# Mutating a minibinder against a DUF7344 domain-containing protein

The target was a DUF7344 domain-containing protein from Haloarculaceae: MSPEDDESPLRDGDSETGLLPDSDAIELLASRRRRTLLELLVDAGGPVTLESLATAIAQTERATGLGATPSHRIAVSLHHAHLPKLDAAGVVDYDRETNSVRYRGDERIETWLAAVDES

The starting minibinder, 72 residues long, was: QPPPPPSYRARRRATIAQAITTARRLVELQRQFRRALRRSDDDDDDSEELLDLARQYGRLSRRFTRLIRELQ

Here is the predicted structure of the unmutated complex.
Amino acid sequence: MSPEDDESPLRDGDSETGLLPDSDAIELLASRRRRTLLELLVDAGGPVTLESLATAIAQTERATGLGATPSHRIAVSLHHAHLPKLDAAGVVDYDRETNSVRYRGDERIETWLAAVDES
Amino acid sequence: QPPPPPSYRARRRATIAQAITTARRLVELQRQFRRALRRSDDDDDDSEELLDLARQYGRLSRRFTRLIRELQ
Repeated sequence: MSPEDDESPLRDGDSETGLLPDSDAIELLASRRRRTLLELLVDAGGPVTLESLATAIAQTERATGLGATPSHRIAVSLHHAHLPKLDAAGVVDYDRETNSVRYRGDERIETWLAAVDES
Repeated sequence: QPPPPPSYRARRRATIAQAITTARRLVELQRQFRRALRRSDDDDDDSEELLDLARQYGRLSRRFTRLIRELQ
């Protein structure tokens, strides 16, 4: 009785082709800060700025006892490491001239984020 | 004297068995990944443990997809 809920291995056999071109998407979940970033982007419903993301991440990290890194240092980390990685993977569009971020969507990332919340 | 080659049905059964074994390993890796996620860490960098588990998961996921395709 494994395939119906969160235990289903790609239960409808999709990605439309039966192959997963980027099964490495879960590597993007290896950073706690990047997971928080992704959760914010999934919930945003539209473009957001680097500054607003950094502020929200700083608030989340303080609220969960994960440190007190100031938002400007988080913005540096997002700009130089996390957003370029997500952009290269096709998960976001990052416009470095306007510091605007748009989530393109990734069904596998959203499934994994939901599974983590079930703790 | 060697046995006859496996029939189409025997090969299909073997593929199903391999797919089930692979799915069980994926479930176990998912549990390990969830446990690694729960360990507190305020480090900005990628966790080496999480990266290793993610890579293993990716390899097995691709194998599972190939096995399912053989059954279609």

Every structure and every effect on binding here was computed, so take them as a model's plausible guesses and not as measurements.

1. Leu50Lys left the design a far weaker predicted binder. Leu50, in the binder's second helix, had rested against target Ala30, and with lysine the model could not place the binder reliably. A charge was probably unwelcome on that small nonpolar patch. The starting design remained the incumbent, the best so far.

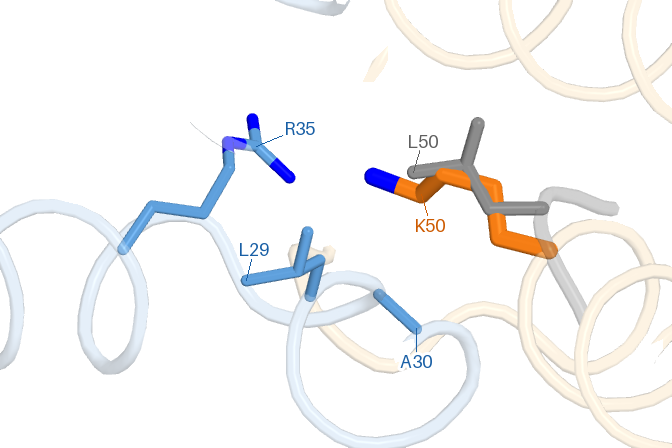
Leu50Lys beside target Leu29, Ala30 and Arg35, with the old side chain gray, the new one orange and the target's residues blue. Here and below, any dashes link polar atoms that lie close in one sampled model; only those that persist from model to model count as bonds in the text.

2. Carrying Asp43Asn, the binder formed a stronger predicted interaction than the incumbent did. Asp43, in the loop between the helices, had no lasting contact, whereas the backbone of Asn43 hydrogen-bonded to target Ser31, Arg32 and Arg33. Removing a charge from a run of aspartates may have let the loop settle against the target. The mutation was kept.

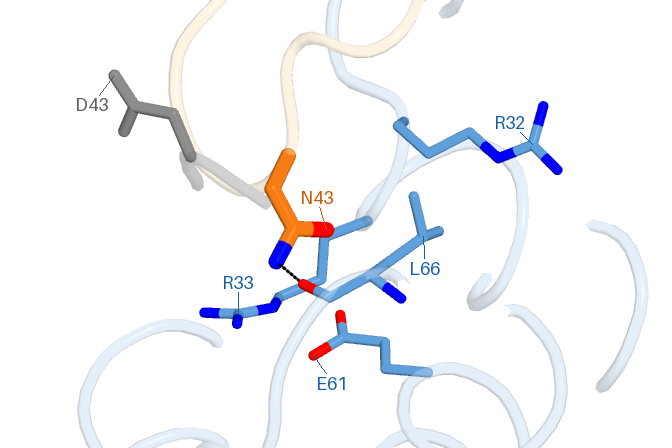
Asp43Asn with target Arg32, Arg33, Glu61 and Leu66.

3. The predicted effect of Leu26Phe and Asp45Arg on binding was neutral. In the first helix, phenylalanine lost leucine's contact with target Leu19, while loop position 45 only grazed target Ala30 and Ser31 with either charge. The binder shifted, and its Gln30 let go of target Gly18, Leu19 and Leu20 at no apparent net cost. Neither mutation was kept.

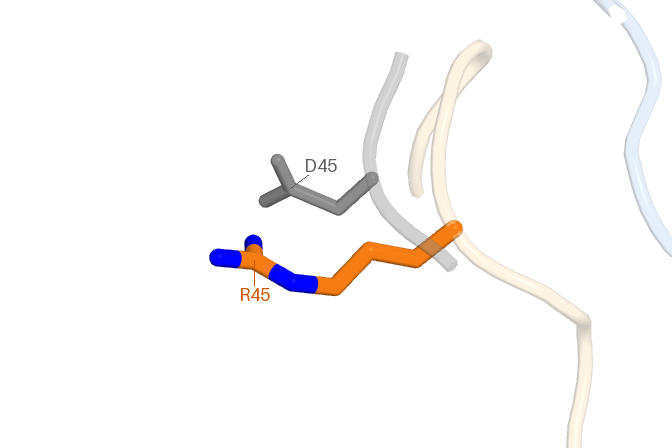
Asp45Arg, with no target residue near enough to draw.

4. After Asp42Leu, the binder showed a large loss in predicted affinity, and the incumbent stayed. Loop residue Asp42 had only brushed target Arg32; leucine lay against target Leu66, and the binder moved, taking its Gln30 over to target Trp112. Gln30 gave up the same contacts as in the previous variant, so the contacts did not readily explain the penalty.

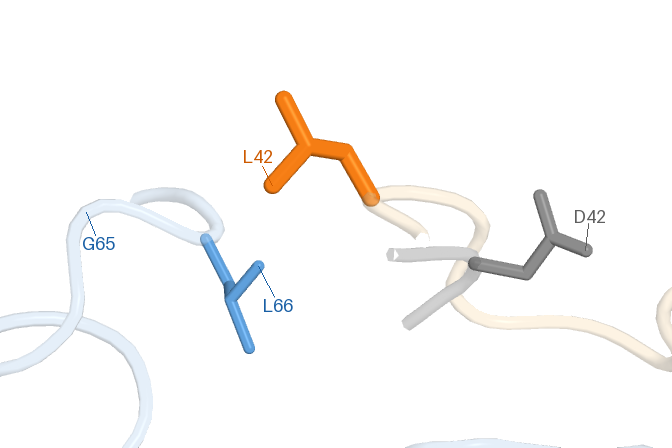
Asp42Leu near target Gly65 and Leu66, with the old binder laid onto the new pose.

5. Asp44Tyr with Asp46Asn left a far weaker predicted binder, with no dependable placement, and both were dropped. In the loop, Asp44 had formed a salt bridge with target Arg33 and hydrogen bonds with target Ser77 and His82, while Asp46 had paired with target Arg34. Small acidic side chains seemed to suit this basic surface, though either mutation could have done the damage.

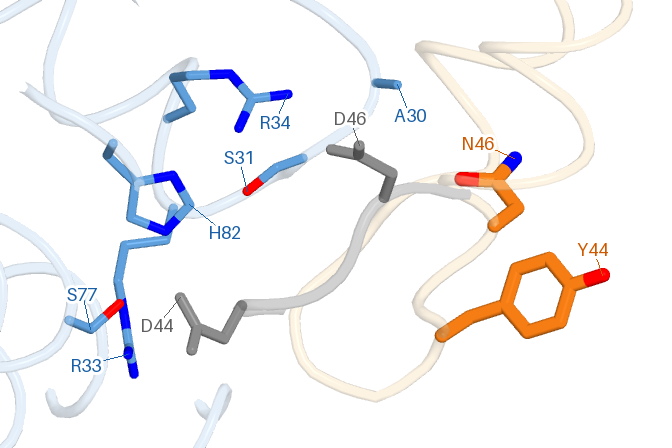
Asp44Tyr and Asp46Asn laid onto the earlier pose, near target Arg33, Arg34, Ser77 and His82.

6. Carrying Ile20Arg and Leu37Met, both in the first helix, the binder was predicted to hold the target more tightly and became the incumbent. Arg20 reached target Leu10, where isoleucine had no partner. Met37 kept leucine's contacts with target Arg35 and Val116, and its backbone hydrogen-bonded to target Arg32 and Arg35. Flexible methionine may have seated the helix end better, but the credit could not be divided.

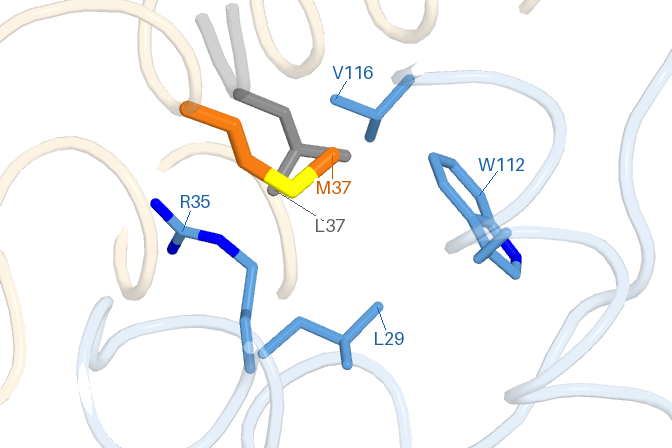
Leu37Met with target Leu29, Arg35, Trp112 and Val116.

7. The computed effect of Arg12Gln and Arg39Glu was neutral, and neither was retained. The first helix lost the salt bridge from Arg12 to target Glu7, which suggested that this pairing mattered little. In the loop, a backbone hydrogen bond to target Arg32 passed from position 39 to Ser40.

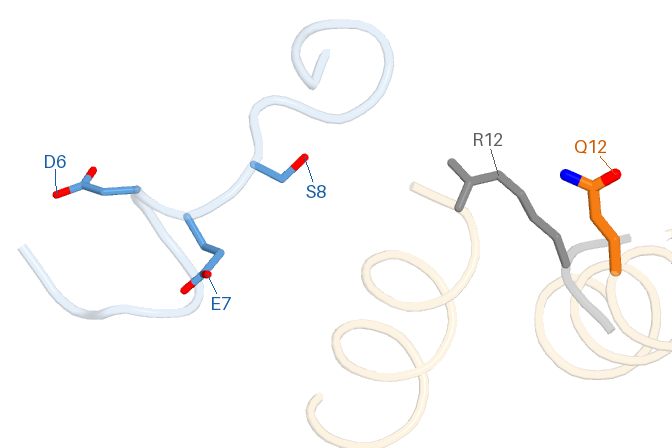
Arg12Gln beside target Asp6, Glu7 and Ser8.

8. After Ala23Val and Val27Leu, predicted affinity was level with that of the incumbent, which stayed. Both larger side chains in the first helix settled against target Leu19, which their predecessors had only skimmed. Extra nonpolar contact with the target's N-terminal stretch apparently bought little.

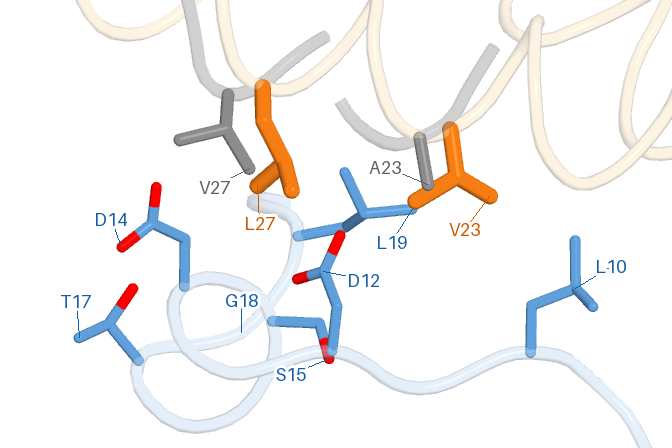
Ala23Val and Val27Leu near target residues including Leu10, Gly18 and Leu19.

9. Asp46Arg with Leu51Lys left the binder far weaker in the prediction, its position uncertain, and both were discarded. Loop residue Arg46 put a positive charge where aspartate had paired with target Arg34. In the second helix, Lys51 replaced a leucine lying across target Glu27 and Ala30. Repulsion and lost nonpolar contact were both plausible causes.

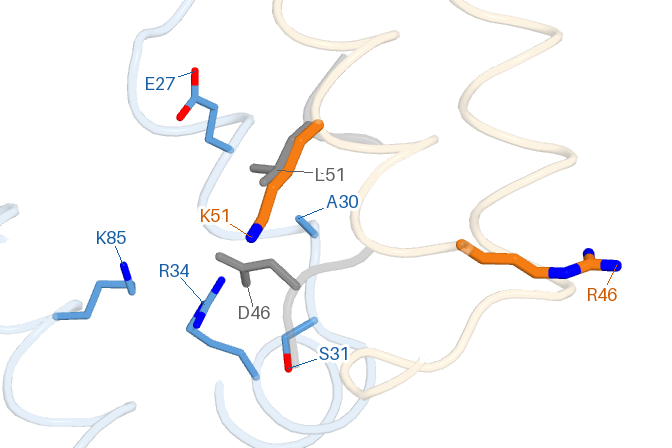
Asp46Arg and Leu51Lys laid onto the earlier pose, near target Glu27, Ala30, Arg34 and Lys85.

10. Carrying Asn43Asp and Leu51Glu, the binder formed a far weaker modelled interaction and could not be placed with confidence. The first mutation restored the loop aspartate that had lacked backbone bonds to target Ser31 and Arg33; the second put an acid beside target Glu27. Since the starting design had docked with Asp43, Glu51 was the likelier cause of the lost placement, though it was not tested alone. The incumbent stood.

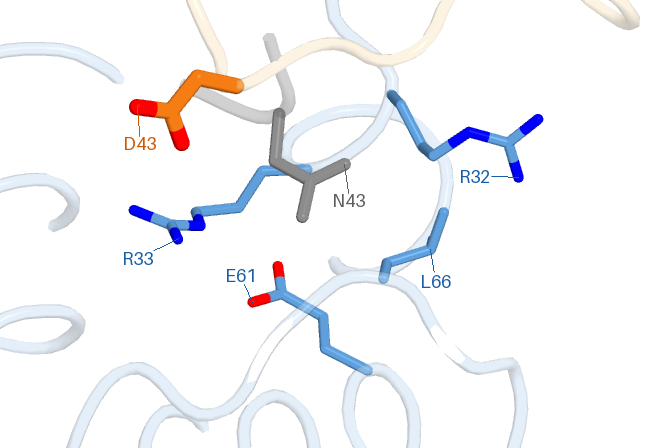
Asn43Asp with target Arg32, Arg33, Glu61 and Leu66.

11. The effect of Ser40Lys and Phe64Leu on predicted binding was neutral, so neither went forward. Loop residue Lys40 reached target Leu66, where serine had only brushed target Arg32. In the second helix, Leu64 lost phenylalanine's contacts with target Leu10 and Leu19, and the binder shifted. Again the target's N-terminal stretch looked dispensable.

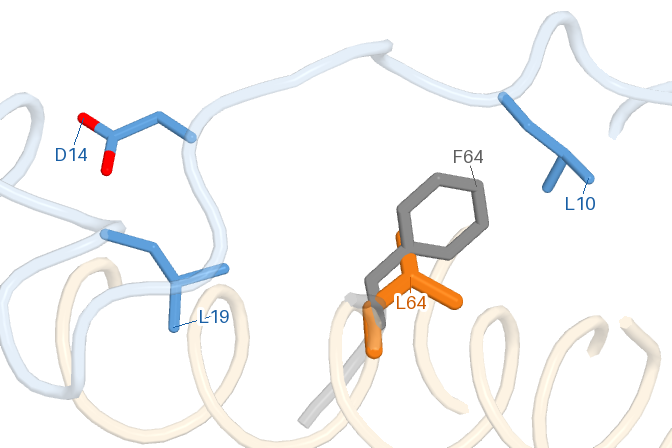
Phe64Leu with target Leu10, Asp14 and Leu19.

12. After Phe33Ala and Leu50Ile, the binder gained predicted affinity and became the incumbent. In the first helix, Phe33 had spanned target Ile26, Leu29 and Trp112, of which alanine kept only Trp112. Ile50 preserved the nonpolar contact with target Ala30. The binder repositioned, bringing its Gln30 and Arg34 against target Trp112 and its Met37 against target Ile26. Removing the bulky ring may have made room for these neighbours, although Ile50 could also have contributed.

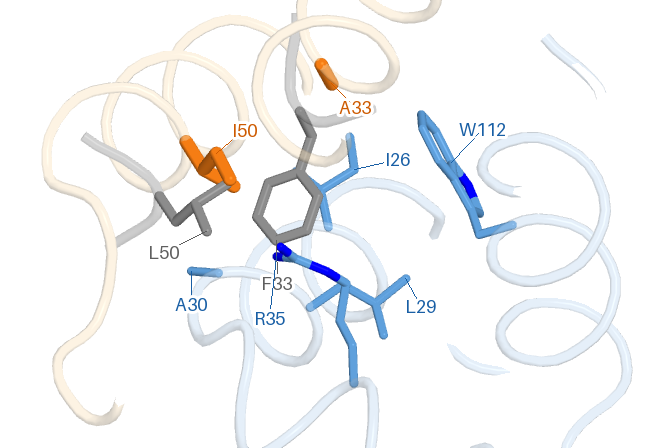
Phe33Ala and Leu50Ile with target Ile26, Leu29, Ala30 and Trp112.

13. Gln30Lys with Arg34Leu left a stronger predicted binder, and both first-helix mutations were kept. Lys30 lay against target Trp112, as glutamine had. Leu34 retained arginine's contacts with target Trp112 and Ala115 and added Val116, whose backbone also accepted a hydrogen bond from binder Arg38. Leucine plausibly suited this nonpolar patch better, but its share was not isolated.

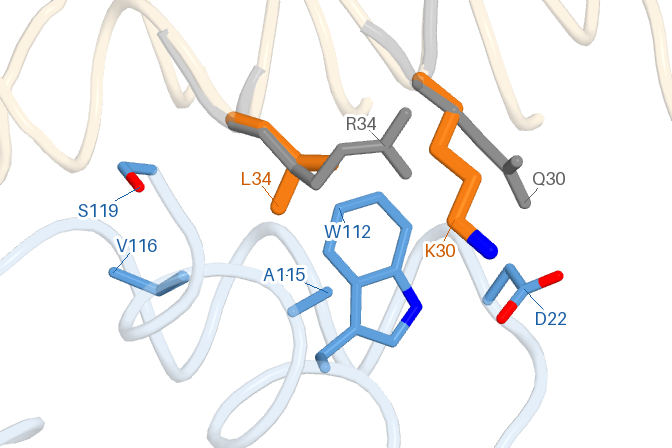
Gln30Lys and Arg34Leu with target Asp22, Trp112, Ala115 and Val116.

14. Carrying Asp42Leu, now on a different incumbent, the binder formed a predicted interaction that matched the incumbent's. Either side chain merely grazed target Arg32, and a new salt bridge between binder Lys30 and target Asp22 brought no evident benefit. The earlier penalty therefore seemed to depend on the surrounding design. The mutation was not kept.

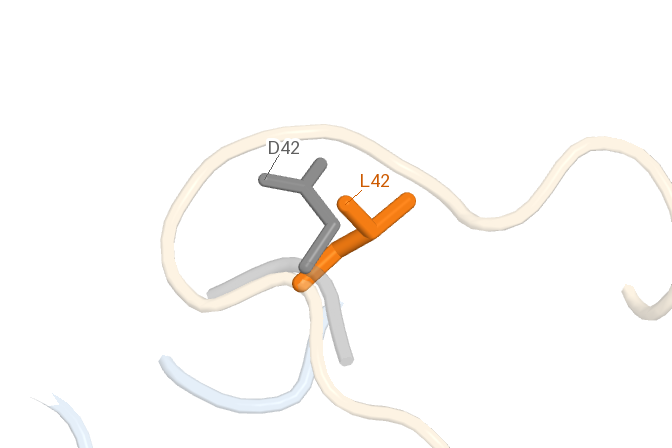
Asp42Leu, with no target residue within drawing range.

15. The modelled effect of Asp41Thr and Asp42Leu together was neutral, and the incumbent stayed. Position 41 had no stable partner before or after, and position 42 remained at the fringe of target Arg32. In this design, neither loop charge appeared necessary.

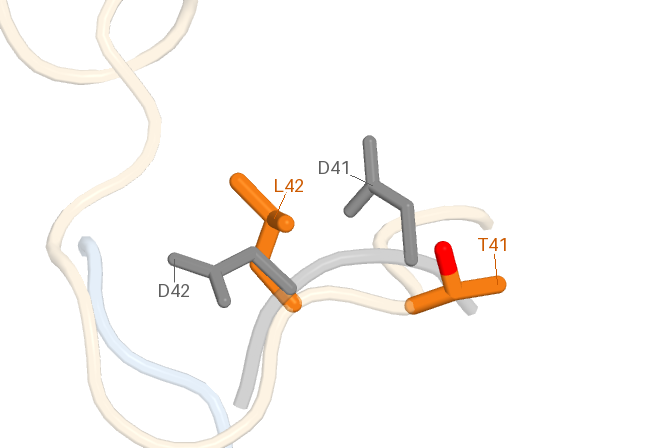
Asp41Thr and Asp42Leu, with no target residue close enough to show.

16. After Asp46Trp and Arg59His, predicted affinity fell steeply, and both were rejected. Tryptophan abolished the salt bridge to target Arg34, the binder shifted, and its Asn43 and Asp44 lost backbone hydrogen bonds to target Ser31, with Asn43 also losing its bond to target Arg33. Position 59, in the second helix, had no lasting contact either way, which pointed to Trp46 as the probable cause.

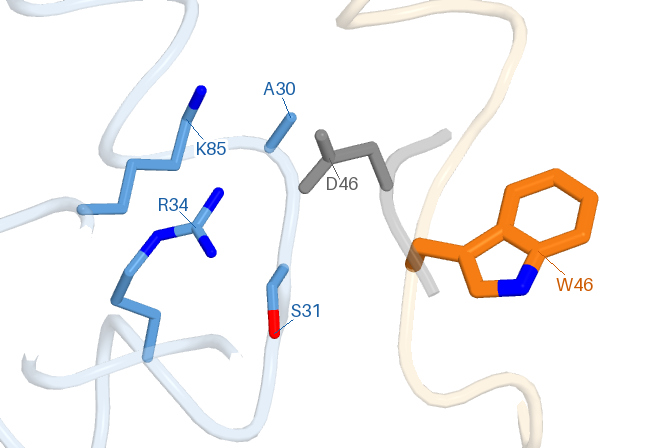
Asp46Trp with target Ala30, Ser31, Arg34 and Lys85.

17. Ser40Asp with Glu48Pro left an equally good predicted binder, and neither was adopted. Where serine had made only glancing contact, loop residue Asp40 gained a salt bridge to target Arg35 and a backbone hydrogen bond to target Arg32. Position 48, at the start of the second helix, stayed clear of the target. The new bonds may have been worth little, or proline may have offset them.

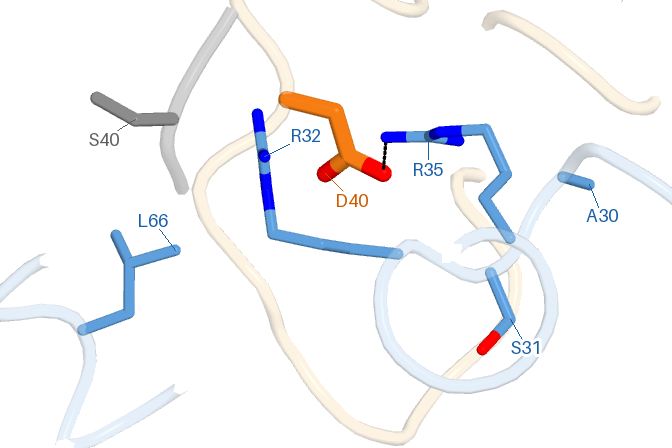
Ser40Asp near target Arg32, Arg35 and Leu66.

18. Carrying Arg39Trp and Asn43Val, both in the loop, the binder matched the incumbent in predicted strength and did not replace it. Position 39 still only skimmed target Arg32. Val43 lost asparagine's contacts with target Glu61 and Leu66 but kept the backbone bonds to target Ser31, Arg32 and Arg33. This suggested that position 43 worked mainly through its backbone, helped by an uncharged side chain.

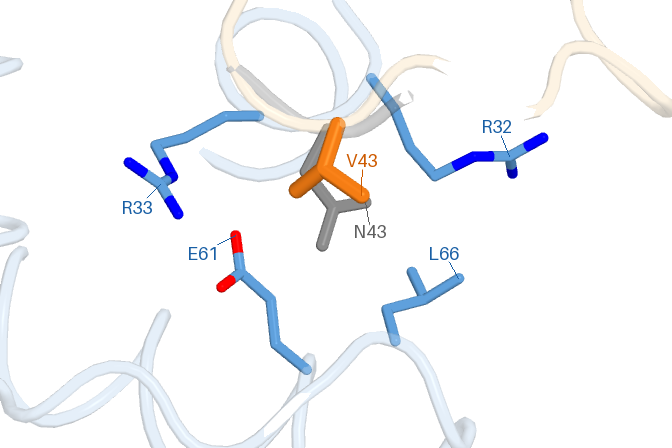
Asn43Val with target Arg32, Arg33, Glu61 and Leu66.

The best design was variant 13, predicted to bind far better than the start. It carried Ile20Arg, Gln30Lys, Phe33Ala, Arg34Leu, Leu37Met, Asp43Asn and Leu50Ile: QPPPPPSYRARRRATIAQARTTARRLVELKRQALRAMRRSDDNDDDSEEILDLARQYGRLSRRFTRLIRELQ

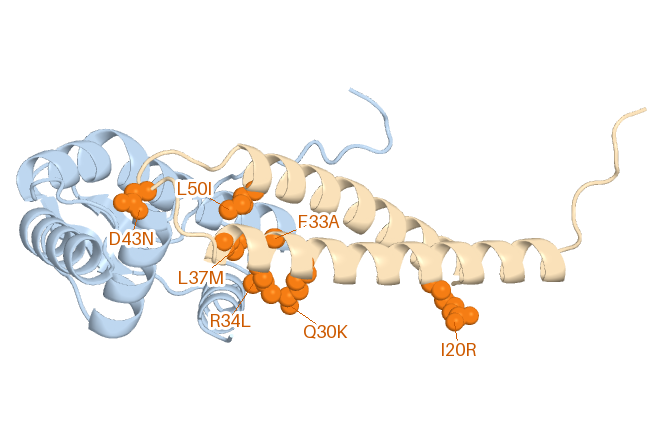
The final complex, with the target pale blue, the binder pale orange and the side chains that differ from the start as orange spheres.

Against this target, the predictions favored a polar loop between two largely nonpolar helical faces. In the loop, they favored Asp44 facing target Arg33, Ser77 and His82, Asp46 facing target Arg34, and an uncharged residue 43 whose backbone could bond along target Ser31 to Arg33. In the first helix, they favored a combination of small Ala33, nonpolar Leu34 and Met37, and Lys30 around target Trp112 and Val116, with binder Arg38 bonding to the nearby target backbone. In the second, Ile50, Leu51, Ala54 and Tyr57 covered the target helix from Asp22 to Ala30.

The predictions argued against charges at binder positions 50 and 51, aspartate at 43, and replacing Asp44 or Asp46, though the evidence for 44, 46 and 51 came only from paired mutations. Extra contacts with target Leu19 and additional salt bridges at the edges brought no predicted gain.